An exposed patch of aromatic rings bordered by carboxylates asks two things of a binder: it must cover the rings with nonpolar surface, and it must offer polar partners to the acidic groups it draws out of water. That was the problem posed by this site on an N-acetyltransferase from the Terrabacteria group, and the binder was a 125-residue nanobody. All structures and binding effects described here were predicted by computation, with no experimental measurement.

Target sequence (possibly one domain of the protein): MNEIIALQKYENEAQLAKELIRGFWLAHGDYVITDEEAAENLAAWTDKGHVFYFILKEEIPIGFVHLGSRGAEVDWIEDLFVLPEYQGNGYGSHAIALVEAR

Starting nanobody: QVQLVESGGGSVQAGGSLRLSCAASGTTSSIKAYGWFRQAPGKEREGVAALQTRNGNTYYADSVKGRFTVSLDNAKNTVYLQMNSLKPEDTALYYCAAALEASPHWDEERKYDYWGQGTQVTVSA

A model of the two together, with the target as the first chain:
Amino acid sequence: MNEIIALQKYENEAQLAKELIRGFWLAHGDYVITDEEAAENLAAWTDKGHVFYFILKEEIPIGFVHLGSRGAEVDWIEDLFVLPEYQGNGYGSHAIALVEAR
Amino acid sequence: QVQLVESGGGSVQAGGSLRLSCAASGTTSSIKAYGWFRQAPGKEREGVAALQTRNGNTYYADSVKGRFTVSLDNAKNTVYLQMNSLKPEDTALYYCAAALEASPHWDEERKYDYWGQGTQVTVSA
Repeated sequence: MNEIIALQKYENEAQLAKELIRGFWLAHGDYVITDEEAAENLAAWTDKGHVFYFILKEEIPIGFVHLGSRGAEVDWIEDLFVLPEYQGNGYGSHAIALVEAR
Repeated sequence: QVQLVESGGGSVQAGGSLRLSCAASGTTSSIKAYGWFRQAPGKEREGVAALQTRNGNTYYADSVKGRFTVSLDNAKNTVYLQMNSLKPEDTALYYCAAALEASPHWDEERKYDYWGQGTQVTVSA
């Protein structure tokens, strides 16, 4: 049960990450961002002081967690997103728990 | 290192208009979004309007839609809030904010990196 959700650190899965970022903007900003805009977000969220994790449900990517420090010594959750079709199941809360257990 | 200075606040009767200005200086090319926030006495600060610099997209709180317009003059690095059909409930201290990263969470204070000192808007019945 607790192993259903896992975090996978971003490495080079740019197309997958951008698809999730576009979903995030559509869900919260009611706007379809361009490929260039998505790439700009991804670059900022994987640069020094930032970490991007995929949220996996049984190895299926369902969202992400973006951690940042904004220059602080300790990272915190800057953004959390779960695709709409997976919301309402506690998966976001489980992802937060996995971040805190790191 | 960005500084923001608001101006244009004042007193006006209900139904009137005001235009707020926010002059940005410093490393303004790094700004990806501007936001306007307001805080009425005894209330939490709330997002009013925002503008994303890359695409010009704007966002508004439901309470101000159709009455307020946010715009940006890139040549002057100045963002404006045109406030029409003002109501007594619009009375508040208005703040300009700037973000170094664009976010669809345009009305969340934590997404903004720089803040002005505020300008008072008072709307009498």

Residues are numbered sequentially along each chain, without an antibody numbering scheme. The target's aromatic patch comprised Phe24, Trp25, His28 and Tyr31. Its acidic groups included Glu37 and Glu40 on a helix, and Glu78 and Asp79 on a strand. Each variant was made from, and compared with, the best design up to that point, called the parent. All substitutions were in the binder.

## Variant 1: positions 32 and 103

Lys32Arg+Ser103Leu was predicted to be strongly deleterious. In the parent, Lys32 in CDR1 formed a salt bridge with target Glu40, and Ser103 in CDR3 only grazed target Trp25. The variant could not be placed on the target with confidence. Since arginine kept the charge, size may have been the difficulty, at either position.

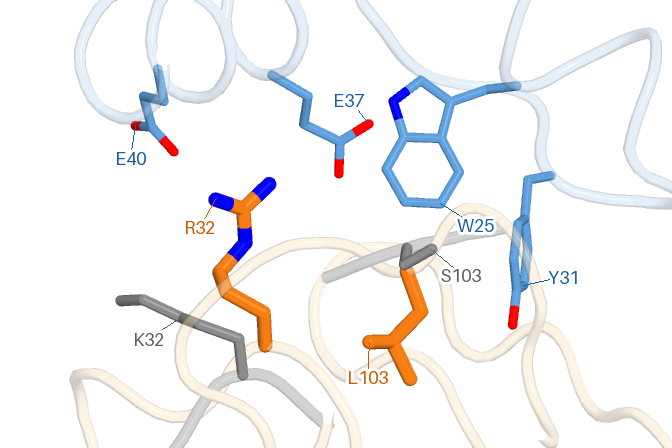
Lys32Arg+Ser103Leu with target Trp25, Tyr31, Glu37 and Glu40, showing old side chains in gray, new ones in orange and target residues in blue. Dashes in these pictures mark polar contacts in a single prediction; the description keeps to bonds found in a majority of the models.

## Variant 2: positions 102 and 104

Ala102Trp+Pro104Met was also predicted to be highly damaging. Both CDR3 residues had rested on target Trp25, with Pro104 also covering Phe24 and His28. No reliable binding mode remained. The larger side chains may have crowded a close fit, and losing proline may have loosened the loop.

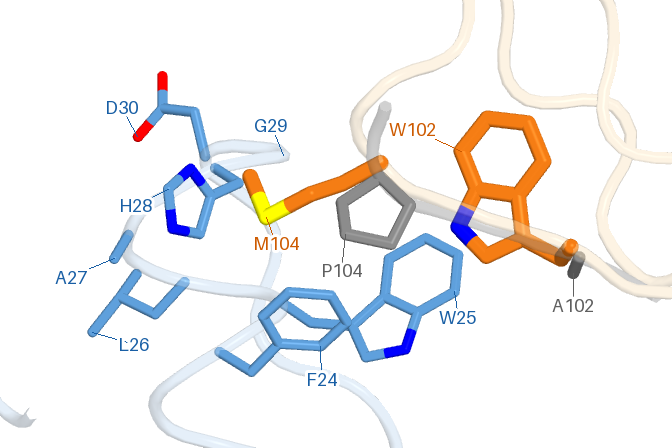
Ala102Trp+Pro104Met laid onto the parent's pose, with target Phe24, Trp25 and His28.

## Variant 3: positions 57 and 105

Asn57Arg+His105Phe was predicted to be beneficial. Arg57 in CDR2 lay against target Tyr31, as asparagine had, and Phe105 in CDR3 kept the histidine's contacts with target Phe24 and His28. Binder Tyr59 lost its packing on target Gly29. With the partners unchanged, the contacts did not explain the gain, although phenylalanine is cheaper to bury than histidine and arginine suits an acidic neighborhood. Both substitutions were carried forward.

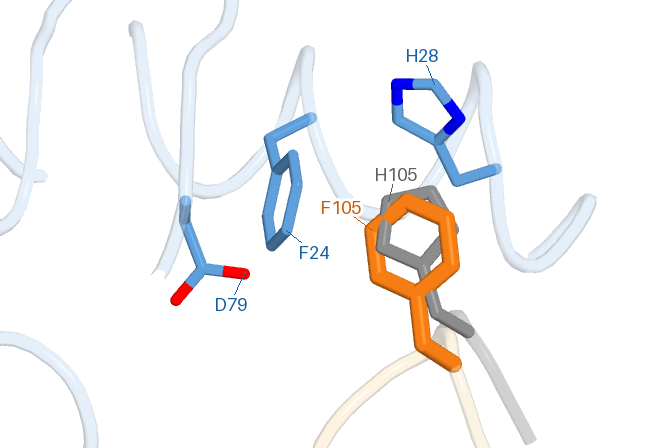
His105Phe with target Phe24, His28 and Asp79.

## Variant 4: positions 59 and 110

Tyr59Phe+Arg110Glu was predicted to be severely deleterious, and the modelled complex became uncertain. Tyr59 in CDR2 had only brushed target Trp25 and Gly29, whereas Arg110 in CDR3 had made a salt bridge with target Glu78 and a hydrogen bond to its backbone. Setting one carboxylate beside another was the likelier cause, though it was not tested alone.

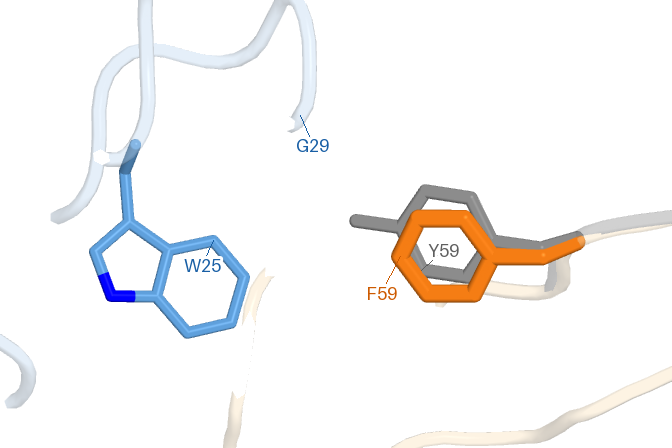
Tyr59Phe laid onto the parent's pose, with target Trp25 and Gly29.

## Variant 5: positions 110 and 111

Arg110Trp+Lys111Arg was predicted to be advantageous, and became the parent. Trp110 gave up the polar bonds to target Glu78 and instead packed against it and Arg70. Long charged side chains have flanks on which an indole can rest. Arg111 preserved the lysine's salt bridge to target Asp79 and hydrogen bond to the Glu78 backbone.

Elsewhere, binder Lys32 regained its salt bridge with target Glu40. Binder Glu101 left target Ala44 and hydrogen-bonded to His50, while coming close to the like charge of Glu78.

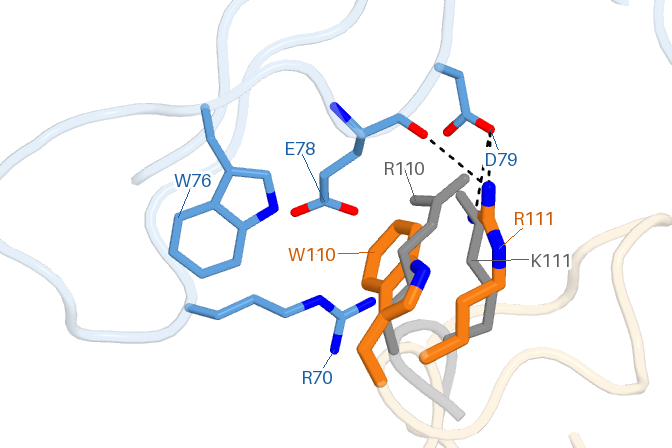
Arg110Trp+Lys111Arg with target Arg70, Trp76, Glu78 and Asp79.

## Variant 6: position 102

Ala102Pro was predicted to be neutral. Proline kept the alanine's packing on target Trp25 and also reached Asn41. The position evidently had room for a compact ring, but the added contact brought no clear benefit, and the parent was retained.

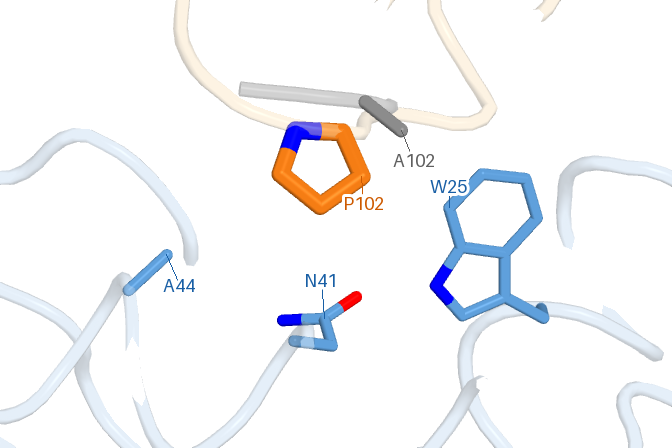
Ala102Pro with target Trp25, Asn41 and Ala44.

## Variant 7: positions 52 and 102

Gln52Arg+Ala102Pro was predicted to be beneficial. Arg52 in CDR2 still lay on target Trp25, as glutamine had, and added a salt bridge to Glu37. Pro102 again touched target Trp25 and Asn41. Because the proline alone had been neutral, the gain probably came from arginine, which can cover an aromatic ring and pair with a carboxylate at once. Both substitutions were kept.

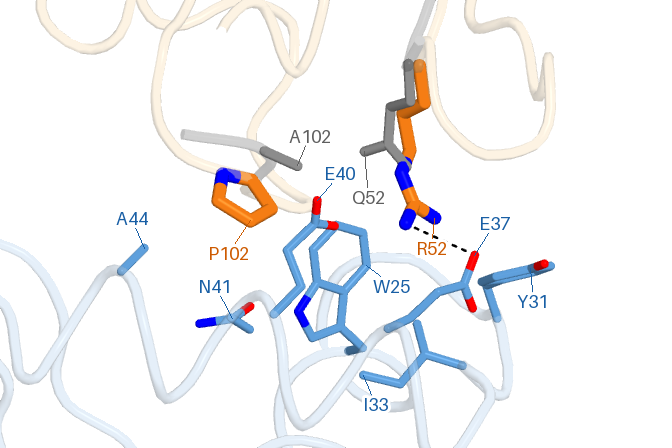
Gln52Arg+Ala102Pro with target Trp25, Glu37, Glu40 and Asn41.

## Variant 8: positions 52 and 102

Arg52Gln+Pro102His was predicted to be deleterious. Gln52 stayed on target Trp25 but could not supply the salt bridge to Glu37. His102 also stayed on Trp25, trading target Asn41 for packing and a hydrogen bond with Glu40, from which binder Lys32 lost its packing. The result was consistent with a useful charge at 52, though histidine may have shared in the loss.

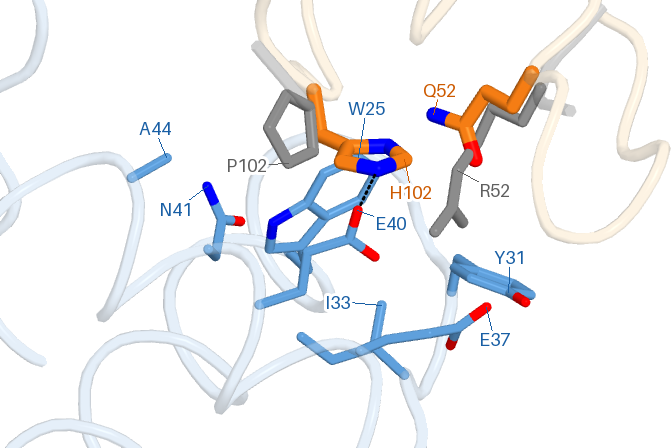
Arg52Gln+Pro102His with target Trp25, Glu37, Glu40 and Asn41.

## Variant 9: positions 101 and 103

For Glu101Ser+Ser103Asn, the predicted effect was strongly damaging. Glu101 in CDR3 had packed on target His50 and formed a salt bridge with Arg70, whereas serine scarcely reached Ala44, Trp45 and His50. Asn103 was as marginal to target Trp25 as serine had been. Removing the like-charge approach to target Glu78 apparently did not repay the lost contacts, although the asparagine may also have disturbed the loop.

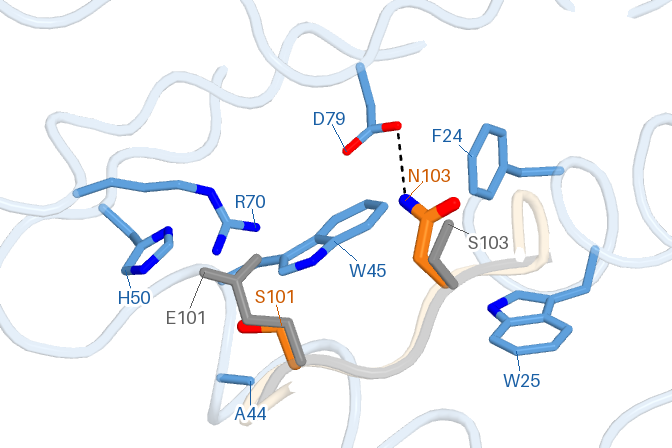
Glu101Ser+Ser103Asn with target Trp25, Ala44, Trp45, His50 and Arg70.

## Variant 10: positions 102 and 103

Pro102Ser+Ser103Ile was predicted to be highly deleterious and yielded no trustworthy complex. It removed the proline's packing on target Trp25 and Asn41 and put a branched side chain where serine had hardly met Trp25. Every variant that replaced Ser103 fared much worse, suggesting a role in loop shape, but each carried a second substitution.

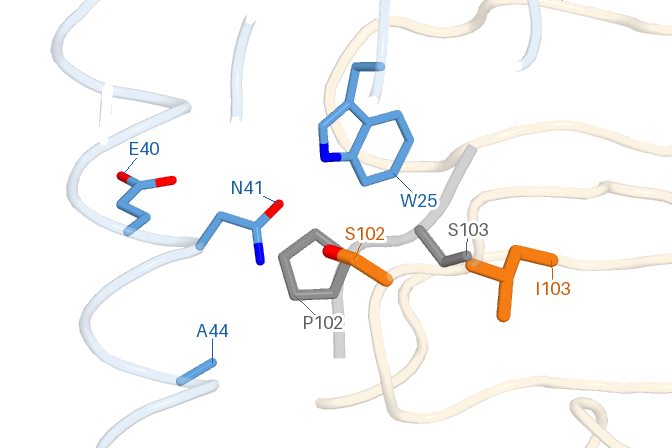
Pro102Ser+Ser103Ile with target Trp25, Glu40, Asn41 and Ala44.

## Variant 11: positions 55 and 104

Asn55Leu+Pro104Ala was predicted to be very damaging. Leu55 in CDR2 replaced a hydrogen bond to target Glu37 with nonpolar packing on Glu36 and Glu37, a poor match for carboxylates. Ala104 held target Phe24 and Trp25 but lost His28. Binder Arg52 shifted its salt bridge from target Glu37 to Glu40, Lys32 lost Glu40, and Tyr59 settled on target Trp25. Either substitution could have driven this rearrangement.

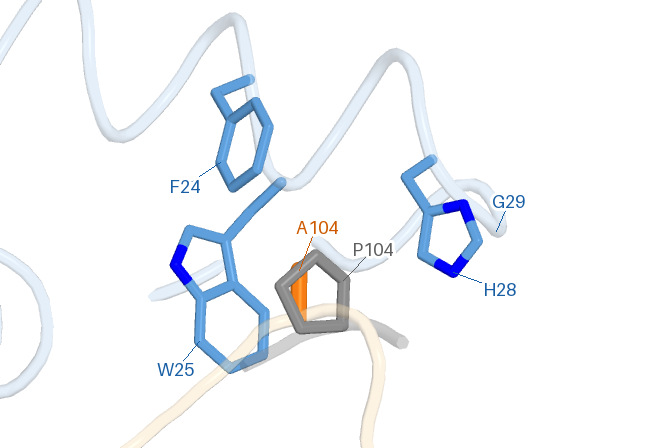
Pro104Ala with target Phe24, Trp25, His28 and Gly29.

## Variant 12: positions 55 and 104

Asn55His+Pro104Gln was predicted to be strongly deleterious, with no dependable placement of the binder. The parent's Asn55 had hydrogen-bonded to target Glu37, and its Pro104 had sat among target Phe24, Trp25 and His28. A flexible, polar glutamine was plausibly a poor substitute for that rigid nonpolar ring, though the histidine could not be cleared.

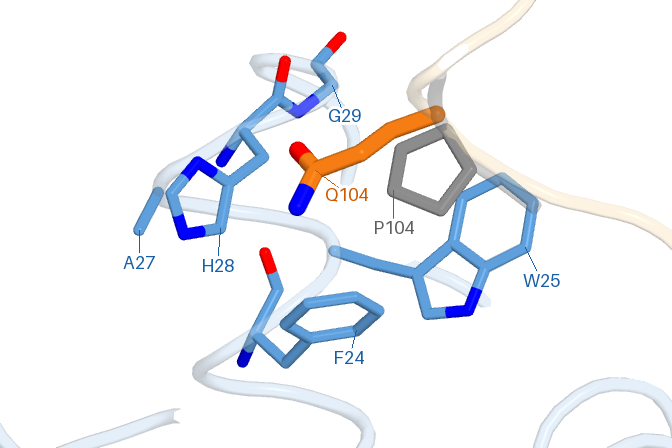
Pro104Gln laid onto the parent's pose, with target Phe24, Trp25 and His28.

## Variant 13: positions 104 and 105

The prediction for Pro104Arg+Phe105Tyr was severely damaging, and again the binding mode was unresolved. The pair introduced a charge and a hydroxyl where the parent had covered target Phe24, Trp25 and His28 with hydrocarbon. Methionine, alanine, glutamine and arginine at 104 had all accompanied large losses, which pointed to a need for proline, although none was tested singly.

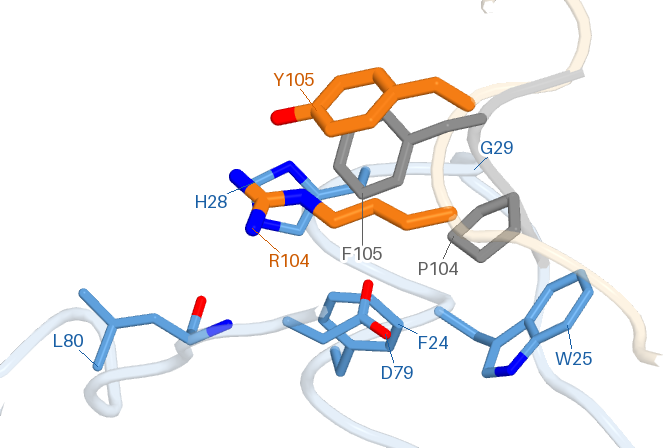
Pro104Arg+Phe105Tyr laid onto the parent's pose, with target Phe24, Trp25, His28 and Asp79.

## Variant 14: position 110

Trp110Tyr alone was predicted to be deleterious. Tryptophan had packed against target Arg70 and Glu78, but tyrosine made only glancing contact with them. Aromatic character was therefore not enough, and the breadth of the indole seemed to matter.

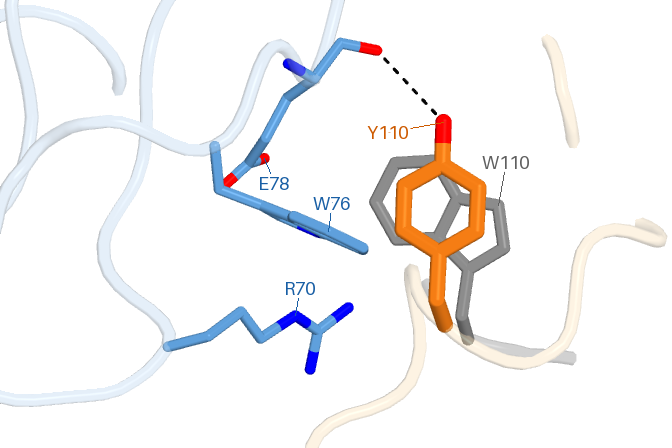
Trp110Tyr with target Arg70, Trp76 and Glu78.

## Variant 15: positions 55 and 59

Asn55Ser+Tyr59Trp was predicted to be advantageous. Ser55 kept the hydrogen bond to target Glu37 and added packing against it. Position 59 remained peripheral, skimming target Tyr31 instead of Trp25, and binder Arg52 lost its salt bridge to Glu37. A closer fit by the small hydroxyl side chain may have helped, but these mixed changes did not fully account for the gain. The pair was carried forward.

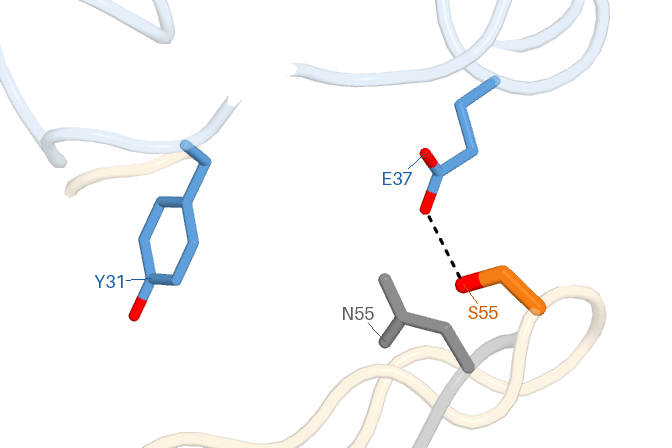
Asn55Ser with target Tyr31 and Glu37.

## Variant 16: position 110

Reverting with Trp110Arg was predicted to be damaging. Arginine restored a salt bridge to target Glu78 but gave up the packing on Arg70 and Glu78, while binder Trp59 gained packing on target Trp25 and Tyr31. Broad coverage appeared to be worth more here than an ion pair, and the result suggested that tryptophan had contributed to the gain in variant 5.

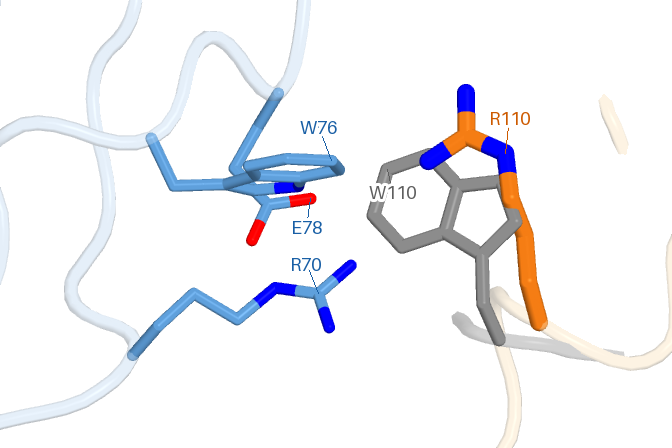
Trp110Arg with target Arg70, Trp76 and Glu78.

## Variant 17: position 54

Arg54Ser was predicted to be beneficial and was kept. Arg54 in CDR2 had begun with salt bridges to target Glu36 and Glu40, but in the parent it merely leaned on Glu40. Serine hydrogen-bonded to that residue, and binder Arg52 recovered its salt bridge with target Glu37, while binder Glu101 and Asp113 lost theirs with target Arg70. Removing an unpaired arginine may have relieved crowding among the binder's positive side chains.

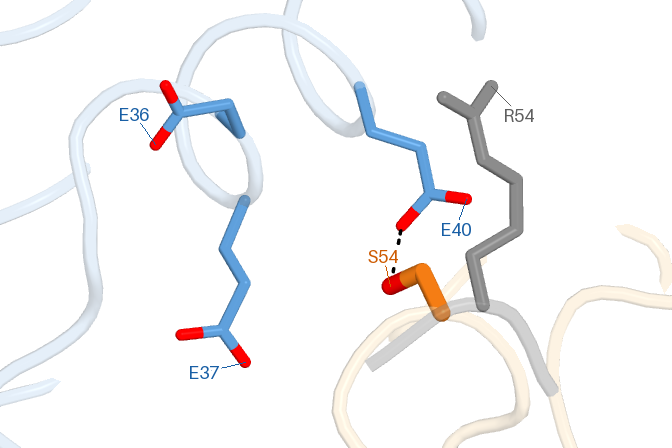
Arg54Ser with target Glu36, Glu37 and Glu40.

## The resulting design

Variant 17 was the best overall, with a confidently modelled interface and predicted binding far better than that of the start. It carried Gln52Arg+Arg54Ser+Asn55Ser+Asn57Arg+Tyr59Trp+Ala102Pro+His105Phe+Arg110Trp+Lys111Arg.

Final nanobody: QVQLVESGGGSVQAGGSLRLSCAASGTTSSIKAYGWFRQAPGKEREGVAALRTSSGRTWYADSVKGRFTVSLDNAKNTVYLQMNSLKPEDTALYYCAAALEPSPFWDEEWRYDYWGQGTQVTVSA

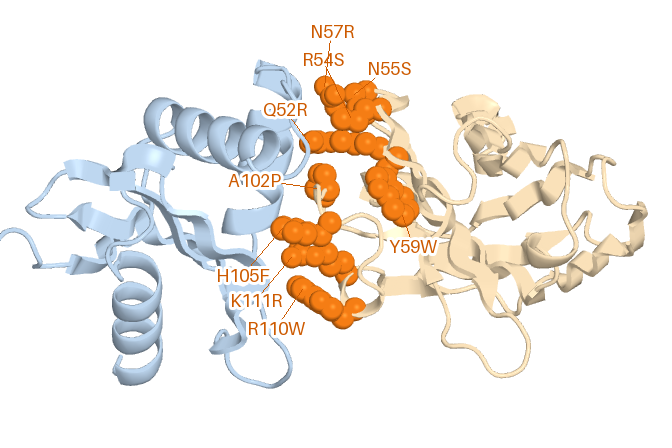
The final complex, with the target in pale blue, the binder in pale orange and side chains that differ from the start as orange spheres.

## What the predictions favored

On the target's aromatic patch, the predictions favored closely fitting rings from CDR3: Pro104, Phe105 and the unchanged Trp106, which packed on target Trp25 and Tyr31. A compact alanine or proline suited position 102.

At target Glu37 and Glu40, they favored a mix of long cations and short hydrogen-bond donors. In the final model, binder Arg52 bridged to both glutamates while covering Trp25, and Arg57 paired with Glu37. Ser54 and Ser55 supplied hydrogen bonds, and Lys32 packed on Glu40.

Around the strand, the preference was for tryptophan at 110 over target Arg70 and Glu78, and a cation at 111 for Asp79. Binder Glu101, which met target Trp45 and His50, appeared worth keeping despite the acids nearby.

Tyrosine or arginine in place of Trp110 was disfavored, and arginine at 54 did less well than serine. On the weaker evidence of paired substitutions, the predictions also argued against replacing Pro104, enlarging Ser103, adding bulk at 102, or putting leucine at 55 or an acid at 110.